# Mutating a helical minibinder against a DUF4157 domain-containing protein

A phenylalanine on a short helical stretch marked the binding site of the target, a bacterial DUF4157 domain-containing protein. Side chains from the second and third helices of an 86-residue minibinder surrounded its ring in the starting model.

Target sequence: MNPIIALSVFLIGNGIIIPPYEHEFDLWDKTCQMVQEVYPCGEIKKPEIKDLSPEESLKYDGRYYGGDIIYINPAVTGGRLARAVFHEYIHYIQYAVGELELPGPLMQICWAEEQASAFTDVFIKEVLHGPANLIMGKGWWVDYPDCYFFYKPRIILIE

Starting binder: GREVRRLLREIRRKNREQRRLLARYERGEVSDEEVEDLLMEIARVLRRAQNILGDDPEDREEYEELLDINQEGFSRYTELAFEKAR

The predicted pose of the binder on its target:
């Protein structure tokens, strides 16, 4: 198995607002519902959630290092929390189905983050009713600037 | 300018090299690292061109064409990489 490259969802920049998130349903179940056409989520065991370190919480809302644990910034709440948990759940699912066992760091970084971000954009739009173009803005590629040259910006229609 | 066009010619040459390398990669003749190294080289030249790209419509059109070809190459690489991983 290749080393798991740390995967992340970054802090939301100034001026970006995600609406409050209702707590009436299990976010793991919702994540699985959204991706069940692509991933065999019913066969995948729910991961643990732990707090990101104070140092990493200065840069990220969430991180994934492999295994059965996702790490979430303890300072985020509401819609930001839902976004971060969903994004890292996608990385955990990618791991569970073997999609992170790819040999190249470019493939693991750029592909894995683009896929997770694409799902997260849909989640923000359809579940959180927020602006789903967060990852198309500047700063999204701060840690992975070369990934920009491998993907076209996504256009998400707001209805 | 002359420098932008030089970079665009370099990118075009490397895109052709990439296509050939991906064919070899499909046949198992080169490593994932070799493919990714070339992809990163192309991205770095694209970045340099973008940084000095002026308003000449022909230069901008060629830049966009070369960027699109690079993105198609990465897409092809991901398809092949997944086929090998399965």
């Amino acid at each position: 198995m290749n080393p798991i490259i740390a995967l992340s969802v970054f802090l939301i920049g100034n001026g970006i607002i995600i609406p409050p998130y209702e707590h009436e349903f299990d976010l793991w179940d919702k994540t699985c519902q959204m991706v069940q056409e692509v991933y065999p989520c019913g066969e995948i065991k729910k991961p643990e959630i732990k707090d990101l370190s104070p140092e990493e919480s200065l840069k990220y809302d969430g991180r994934y290092y492999g295994g059965d644990i996702i790490y979430i910034n303890p300072a985020v709440t509401g819609g930001r929390l839902a976004r971060a948990v969903f994004h890292e759940y996608i990385h955990y699912i990618q791991y569970a189905v073997g999609e992170l066992e790819l040999p190249g760091p470019l493939m693991q970084i750029c592909w894995a983050e683009e896929q997770a971000s694409a799902f997260t954009d849909v989640f923000i739009k359809e579940v959180l009713h927020g602006p789903a173009n967060l990852i198309m803005g500047k700063g999204w590629w701060v840690d992975y600037p070369d990934c920009y040259f491998f993907y076209k910006p996504r256009i998400i229609l707001i209805e | 300018g002359r420098e932008v066009r030089r970079l665009l010619r370099e990118i075009r040459r490397k895109n052709r090299e990439q296509r050939r390398l991906l064919a070899r990669y499909e046949r198992g003749e080169v490593s994932d690292e070799e493919v990714e190294d070339l992809l990163m080289e192309i991205a770095r030249v694209l970045r340099r061109a973008q940084n000095i790209l002026g308003d000449d419509p022909e230069d901008r059109e060629e830049y966009e064409e070369l960027l699109d070809i690079n993105q198609e190459g990465f897409s092809r690489y991901t398809e092949l990489a997944f086929e090998k991983a399965r």

All structures were computed, and each statement about binding is a prediction from a modelled interface, not a measurement.

That phenylalanine, F149, lay in a run of aromatic residues flanked by D146 and K152. A second target patch included P103, L106, M107 and W111. Here, residues numbered up to 86 belong to the binder, and all higher numbers belong to the target. Each round mutated the best design so far, called the baseline, and was compared with it.

## The aromatic run and its neighbours

Round 1 made A43S in helix 2, where the alanine had rested against target F149 and F150. Following this mutation, the binder was predicted to bind about as strongly as before, and the baseline stood. The serine kept F149 and hydrogen-bonded to the D146 backbone but left F150, while binder M40 lost D146 and F150. The polar gain may have offset the lost packing.

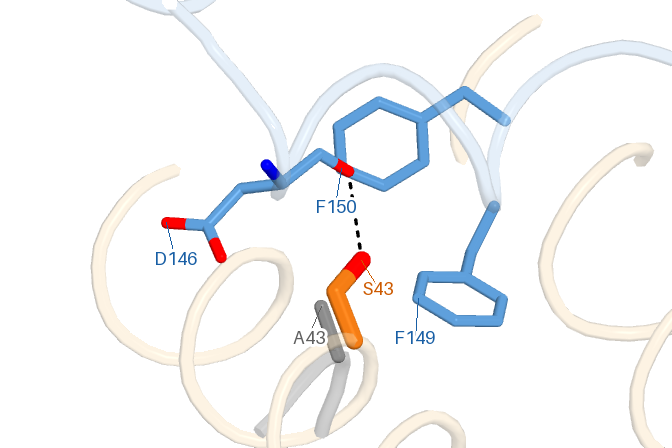
A43S is shown with the old side chain in gray, the new one in orange, and target D146, F149 and F150 in blue. The close-ups each come from a single predicted structure, whose polar contacts are dashed; only those that persist from model to model count as bonds in the text.

Round 2 tested L39I/F74I. L39 in helix 2 and F74 in helix 3 had both contacted target L106 and F150, with F74 also reaching Y151. The variant was predicted to bind less strongly than the baseline and was dropped. It could not be placed reliably on the target. Isoleucine branches close to the backbone and may have filled this hydrophobic space poorly, although neither mutation was tested alone.

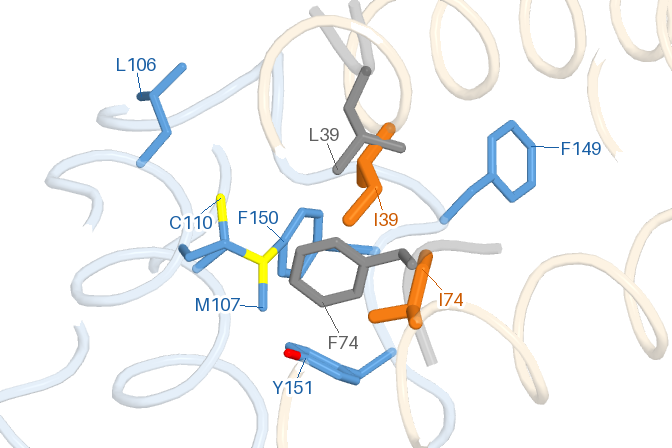
F74I and L39I are shown with target L106, M107, F150 and Y151.

Round 3 introduced D32E/Q71L. D32 had touched target P103, while Q71 had lain along F150, Y151 and K152 and hydrogen-bonded to the Y151 backbone. In short, the prediction was worse binding, and the pair was discarded. The model gave no dependable arrangement. A leucine side chain cannot form glutamine's hydrogen bond, a plausible cost that could not be separated from D32E.

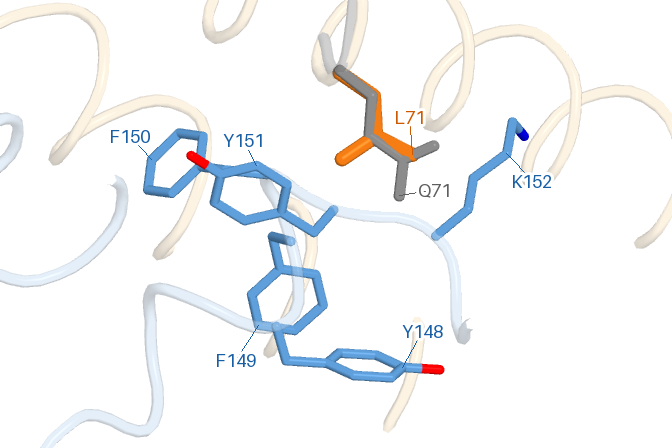
Q71L is overlaid on the earlier design's pose, beside target Y148 through K152.

Round 4 combined L39F/A85R. L39 had sat against target L106 and F150, whereas A85, near the end of helix 3, had made no persistent contact. Predicted affinity went up, and the variant became the baseline. F39 contacted F150 but not L106, and R85 hydrogen-bonded to the backbone of G98 and E101. Binder M40 lost F150, and F82 lost E99. Aromatic packing, arginine's long reach to the target loop, or both could have supplied the gain.

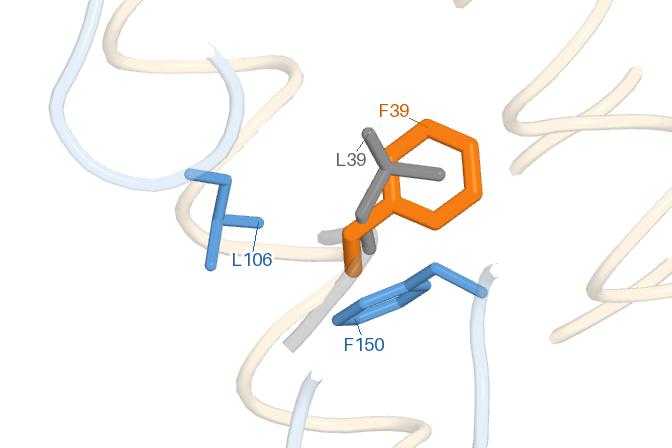
L39F is shown with target L106 and F150.

## Helix 3 and the surface around target M107

Round 5 made A81N in helix 3, where alanine had only grazed target P103 and M107. When it was introduced into the baseline, modelled binding weakened, so alanine stayed. N81 found no stable partner. Binder D32 lost P103, E36 lost G104 and its hydrogen bond to L106, and E36, F39 and M40 all met M107. The larger, polar side chain may have nudged the binder out of register.

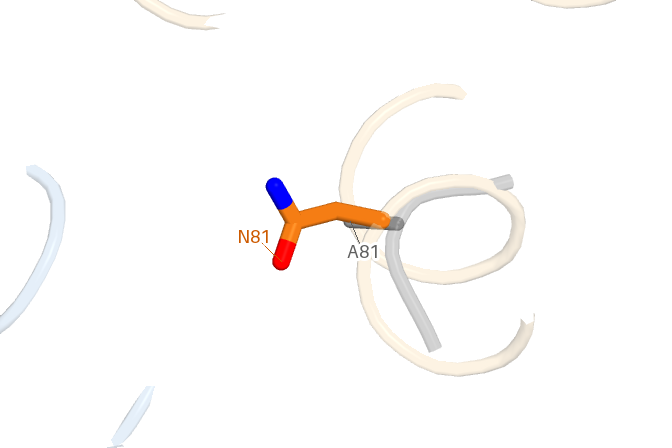
A81N is shown with the old binder superimposed on the new pose, with no target residue near enough to draw.

Round 6 tested Q71M/T78M. Q71 had bonded to the target's Y151 backbone, and T78 had leaned on M107. The pair greatly weakened predicted binding and was rejected. No reliable complex emerged. Methionine, like leucine, lacks the amide of Q71, and extra bulk at position 78 may have added to the penalty.

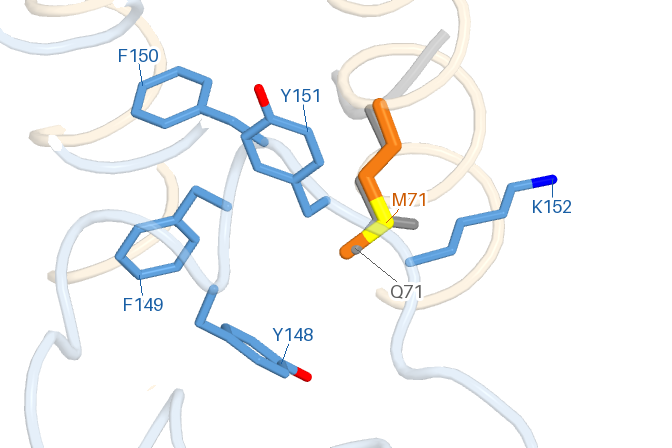
Q71M is shown beside target Y148 through K152.

Round 7 introduced E36M/F82Y. E36 had contacted target G104 and L106 and hydrogen-bonded to the L106 backbone, while F82 had nestled among L102, M107 and W111. Following these mutations, the binder was predicted to bind far more weakly, and neither was kept. Its placement was uncertain. Removing the carboxylate or pushing a hydroxyl into a nonpolar patch could each have been responsible.

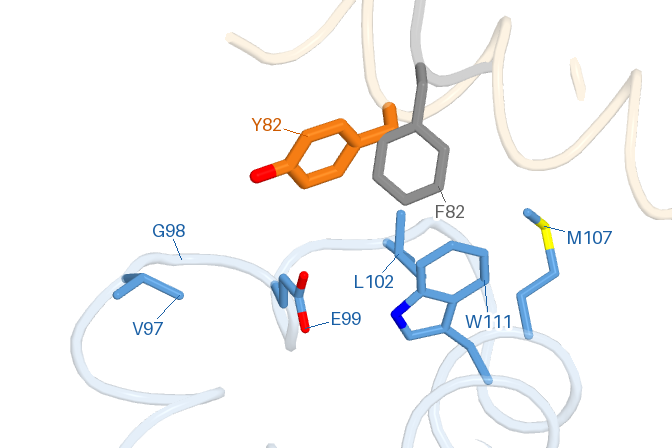
F82Y is shown with target E99, L102, M107 and W111.

Round 8 made Q50R/Y77R. Q50 had brushed target F149, and Y77 had rested on M107. The variant was expected to bind less strongly than the baseline and was set aside. Each arginine only skimmed its predecessor's partner. As in round 5, D32 lost P103 and E36 lost G104 and its L106 hydrogen bond. E36 and F39 gained M107, and M40 regained F150. The added positive charges apparently shifted the interface without forming salt bridges of their own.

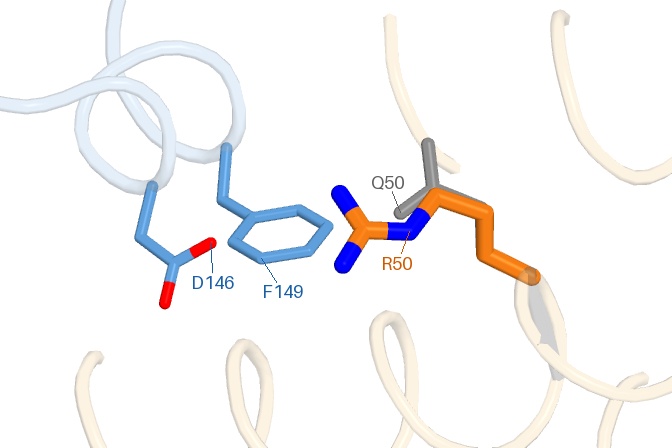
Q50R is shown near target D146 and F149, with the old binder superimposed on the new pose.

Round 9 tested N70S/F74Y. N70 had hydrogen-bonded to the target's F149 backbone, and F74 had lain among L106, F150 and Y151. In brief, much worse binding was predicted, and the baseline was retained. No trustworthy pose was obtained. A tyrosine hydroxyl may have been costly to bury there, although the shorter serine could also have contributed.

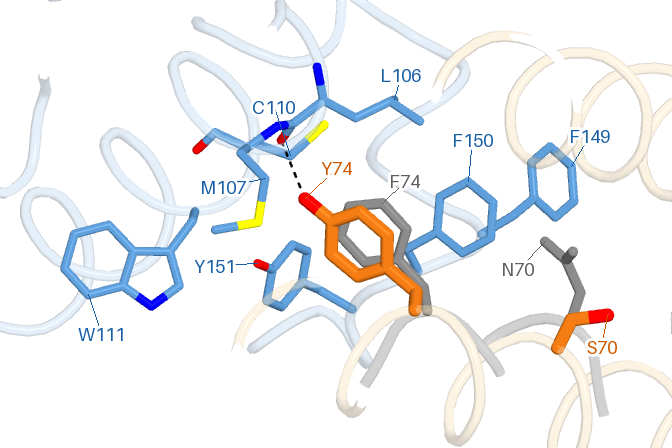
F74Y and N70S are shown with target L106, M107, F149, F150 and Y151.

Round 10 made T78L alone, replacing a threonine that had touched target M107. Predicted affinity went down, and threonine stayed. The leucine kept M107 and added W111 and Y151, while binder L67 reached Y148. These extra contacts did not explain the loss. With round 6, the result suggested limited tolerance for a larger residue at position 78.

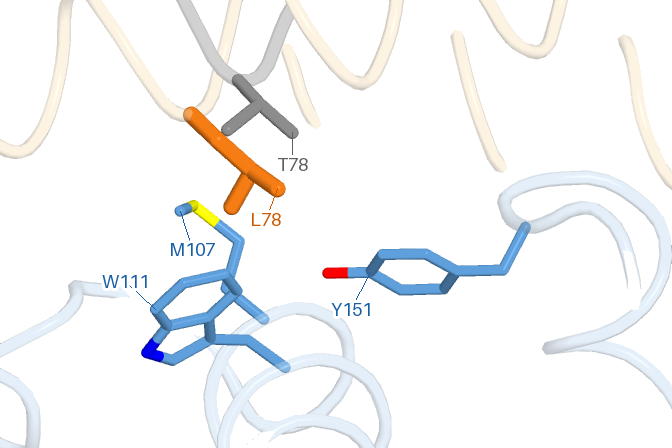
T78L is shown with target M107, W111 and Y151.

Round 11 introduced D32A/Y77A, trimming side chains that had contacted target P103 and M107, respectively. When the pair entered the baseline, computed binding improved, and both mutations were carried forward. A32 still met P103, while A77 scarcely reached M107. Binder M40, L67 and Q71 gained contacts with F150, Y148 and F149, respectively, as T78 and F82 left M107. Less bulk or charge may have let the helices settle toward the aromatic run, but neither mutation could be credited alone.

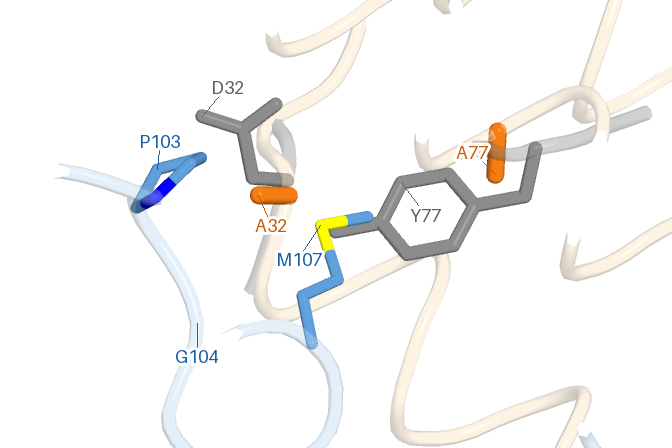
D32A and Y77A are shown with target P103, G104 and M107.

## The segment from target D146 to K152

Round 12 tested R47E/T78E. R47 had formed a salt bridge with target D146 and lain against F149. In the new baseline, T78 had touched W111 and hydrogen-bonded to Y151. The pair sharply weakened predicted binding and was dropped. The complex could not be modelled with confidence. E47 probably repelled D146, and E78 may have placed a charge in largely nonpolar surroundings.

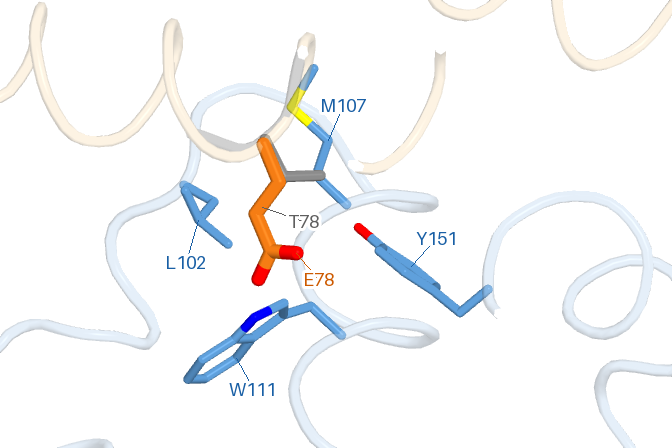
T78E is overlaid on the earlier design's pose, with target L102, M107, W111 and Y151.

Round 13 made Q50M/A77E. Q50 had only marginal contact with target Y148 and F149, as did A77 with M107. Following these mutations, the binder was predicted to bind more weakly, and the baseline stood. M50 remained peripheral, E77 and T78 contacted M107, and Q71 lost F149. This partly reversed the changes of round 11, perhaps because a larger, charged residue at position 77 suited M107 poorly.

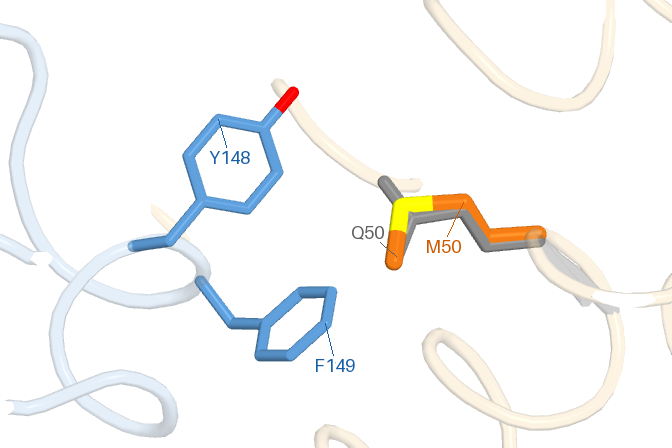
Q50M is shown with target Y148 and F149.

Round 14 introduced E36D/Q71K. E36 had touched target G104 and L106 and bonded to the backbone of L106 and M107. Q71 had stretched along F149 through K152 and bonded to the Y148 backbone. The variant was predicted to bind far less strongly than the baseline and was rejected. The shorter D36 retained only the M107 bond, while K71 kept the packing but lost the hydrogen bond. Both positions seemed to need precise reach to the target backbone, although their separate costs were unknown.

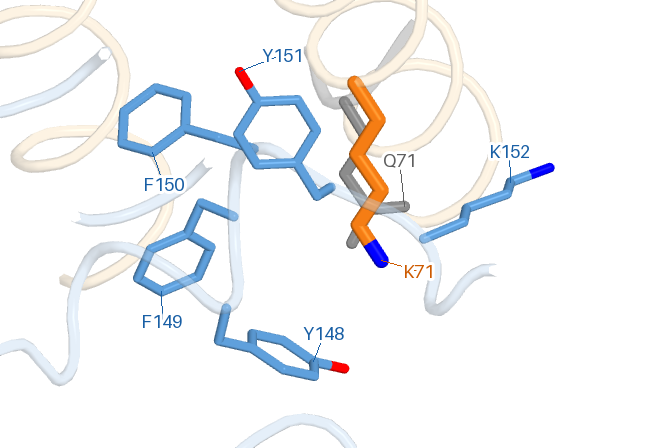
Q71K is shown beside target Y148 through K152.

Round 15 tested Q50M by itself, again replacing the glutamine that had grazed target Y148 and F149. In short, little or no change in binding was predicted, and glutamine was kept. M50 now lay against F149 without evident benefit. This pointed to A77E, alone or in combination, as the likely liability in round 13.

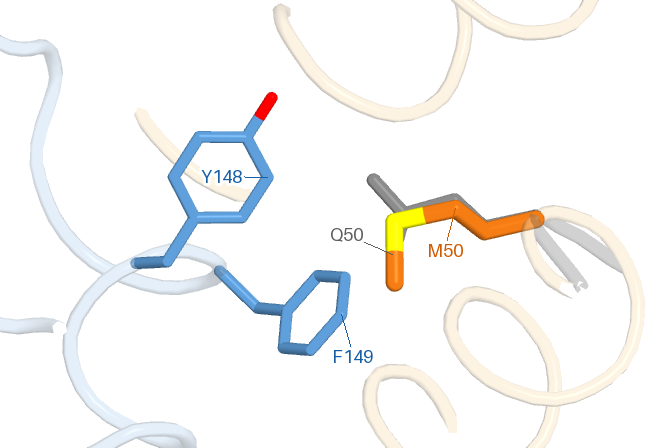
The single mutation Q50M is shown with target Y148 and F149.

Round 16 made N70V, replacing the asparagine that had hydrogen-bonded to the target's F149 backbone. Predicted affinity went up, and the variant became the baseline. V70 exchanged that bond for packing against F150, and neighbouring Q71 gained hydrogen bonds to the F149 backbone and to K152. Binder A43 traded F149 for D146, and M40 lost L106 and F150. Valine probably suited the aromatic surface while Q71 took over the polar role. The dispensable N70 bond also made F74Y the likelier problem in round 9.

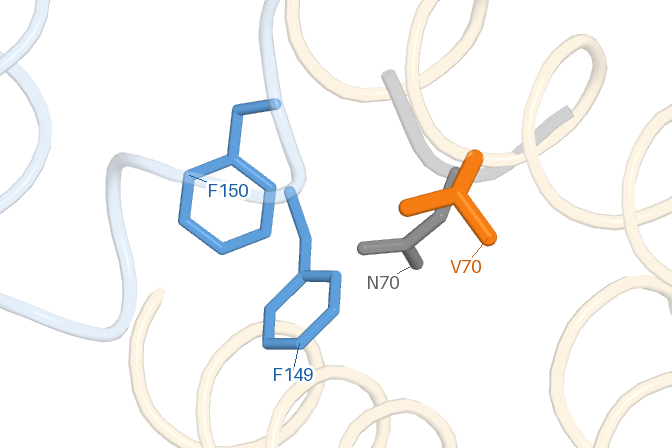
N70V is shown with target F149 and F150.

## The interface as a whole

The best design carried D32A/L39F/N70V/Y77A/A85R. It was predicted to bind far better than the starting binder, and its interface was modelled with confidence.

Final binder: GREVRRLLREIRRKNREQRRLLARYERGEVSAEEVEDLFMEIARVLRRAQNILGDDPEDREEYEELLDIVQEGFSRATELAFEKRR

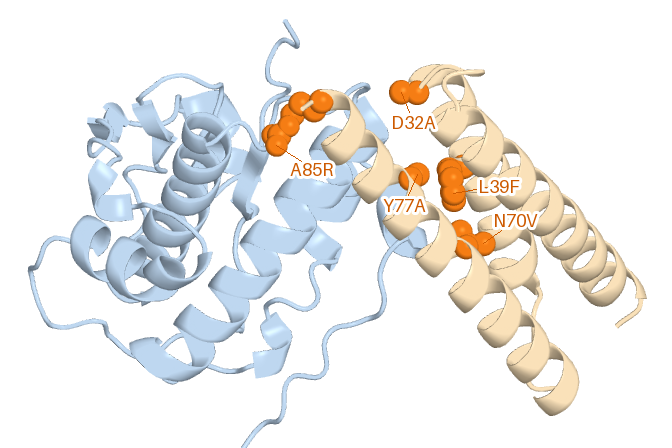
The whole final complex is shown with the target in pale blue, the binder in pale orange, and side chains that differ from the start as orange spheres.

The predictions favored a nonpolar cover for the target's aromatic run, with binder F39, A43, V70 and F74 against F150, and L46 and L67 against F149. Phenylalanine suited position 74, which bridged both target patches, and position 82, beside L102 and W111. Around this core they favored polar side chains with enough reach: glutamate at 36 for the L106 and M107 backbone, glutamine at 71 for the backbone of the aromatic run, and arginine at 85 for the G98 loop. Binder R47 and D68 complemented the charges of D146 and K152.

Small residues were preferred near P103, M107 and W111, namely alanine at 32, 77 and 81 and threonine at 78. Position 43 tolerated serine, and position 50 tolerated methionine. The predictions argued most directly against asparagine at 81 and leucine at 78. On the weaker evidence of paired mutations, they also disfavored replacing E36, Q71, F74 or F82, reversing the charge of R47, and placing charged residues at 77 or 78.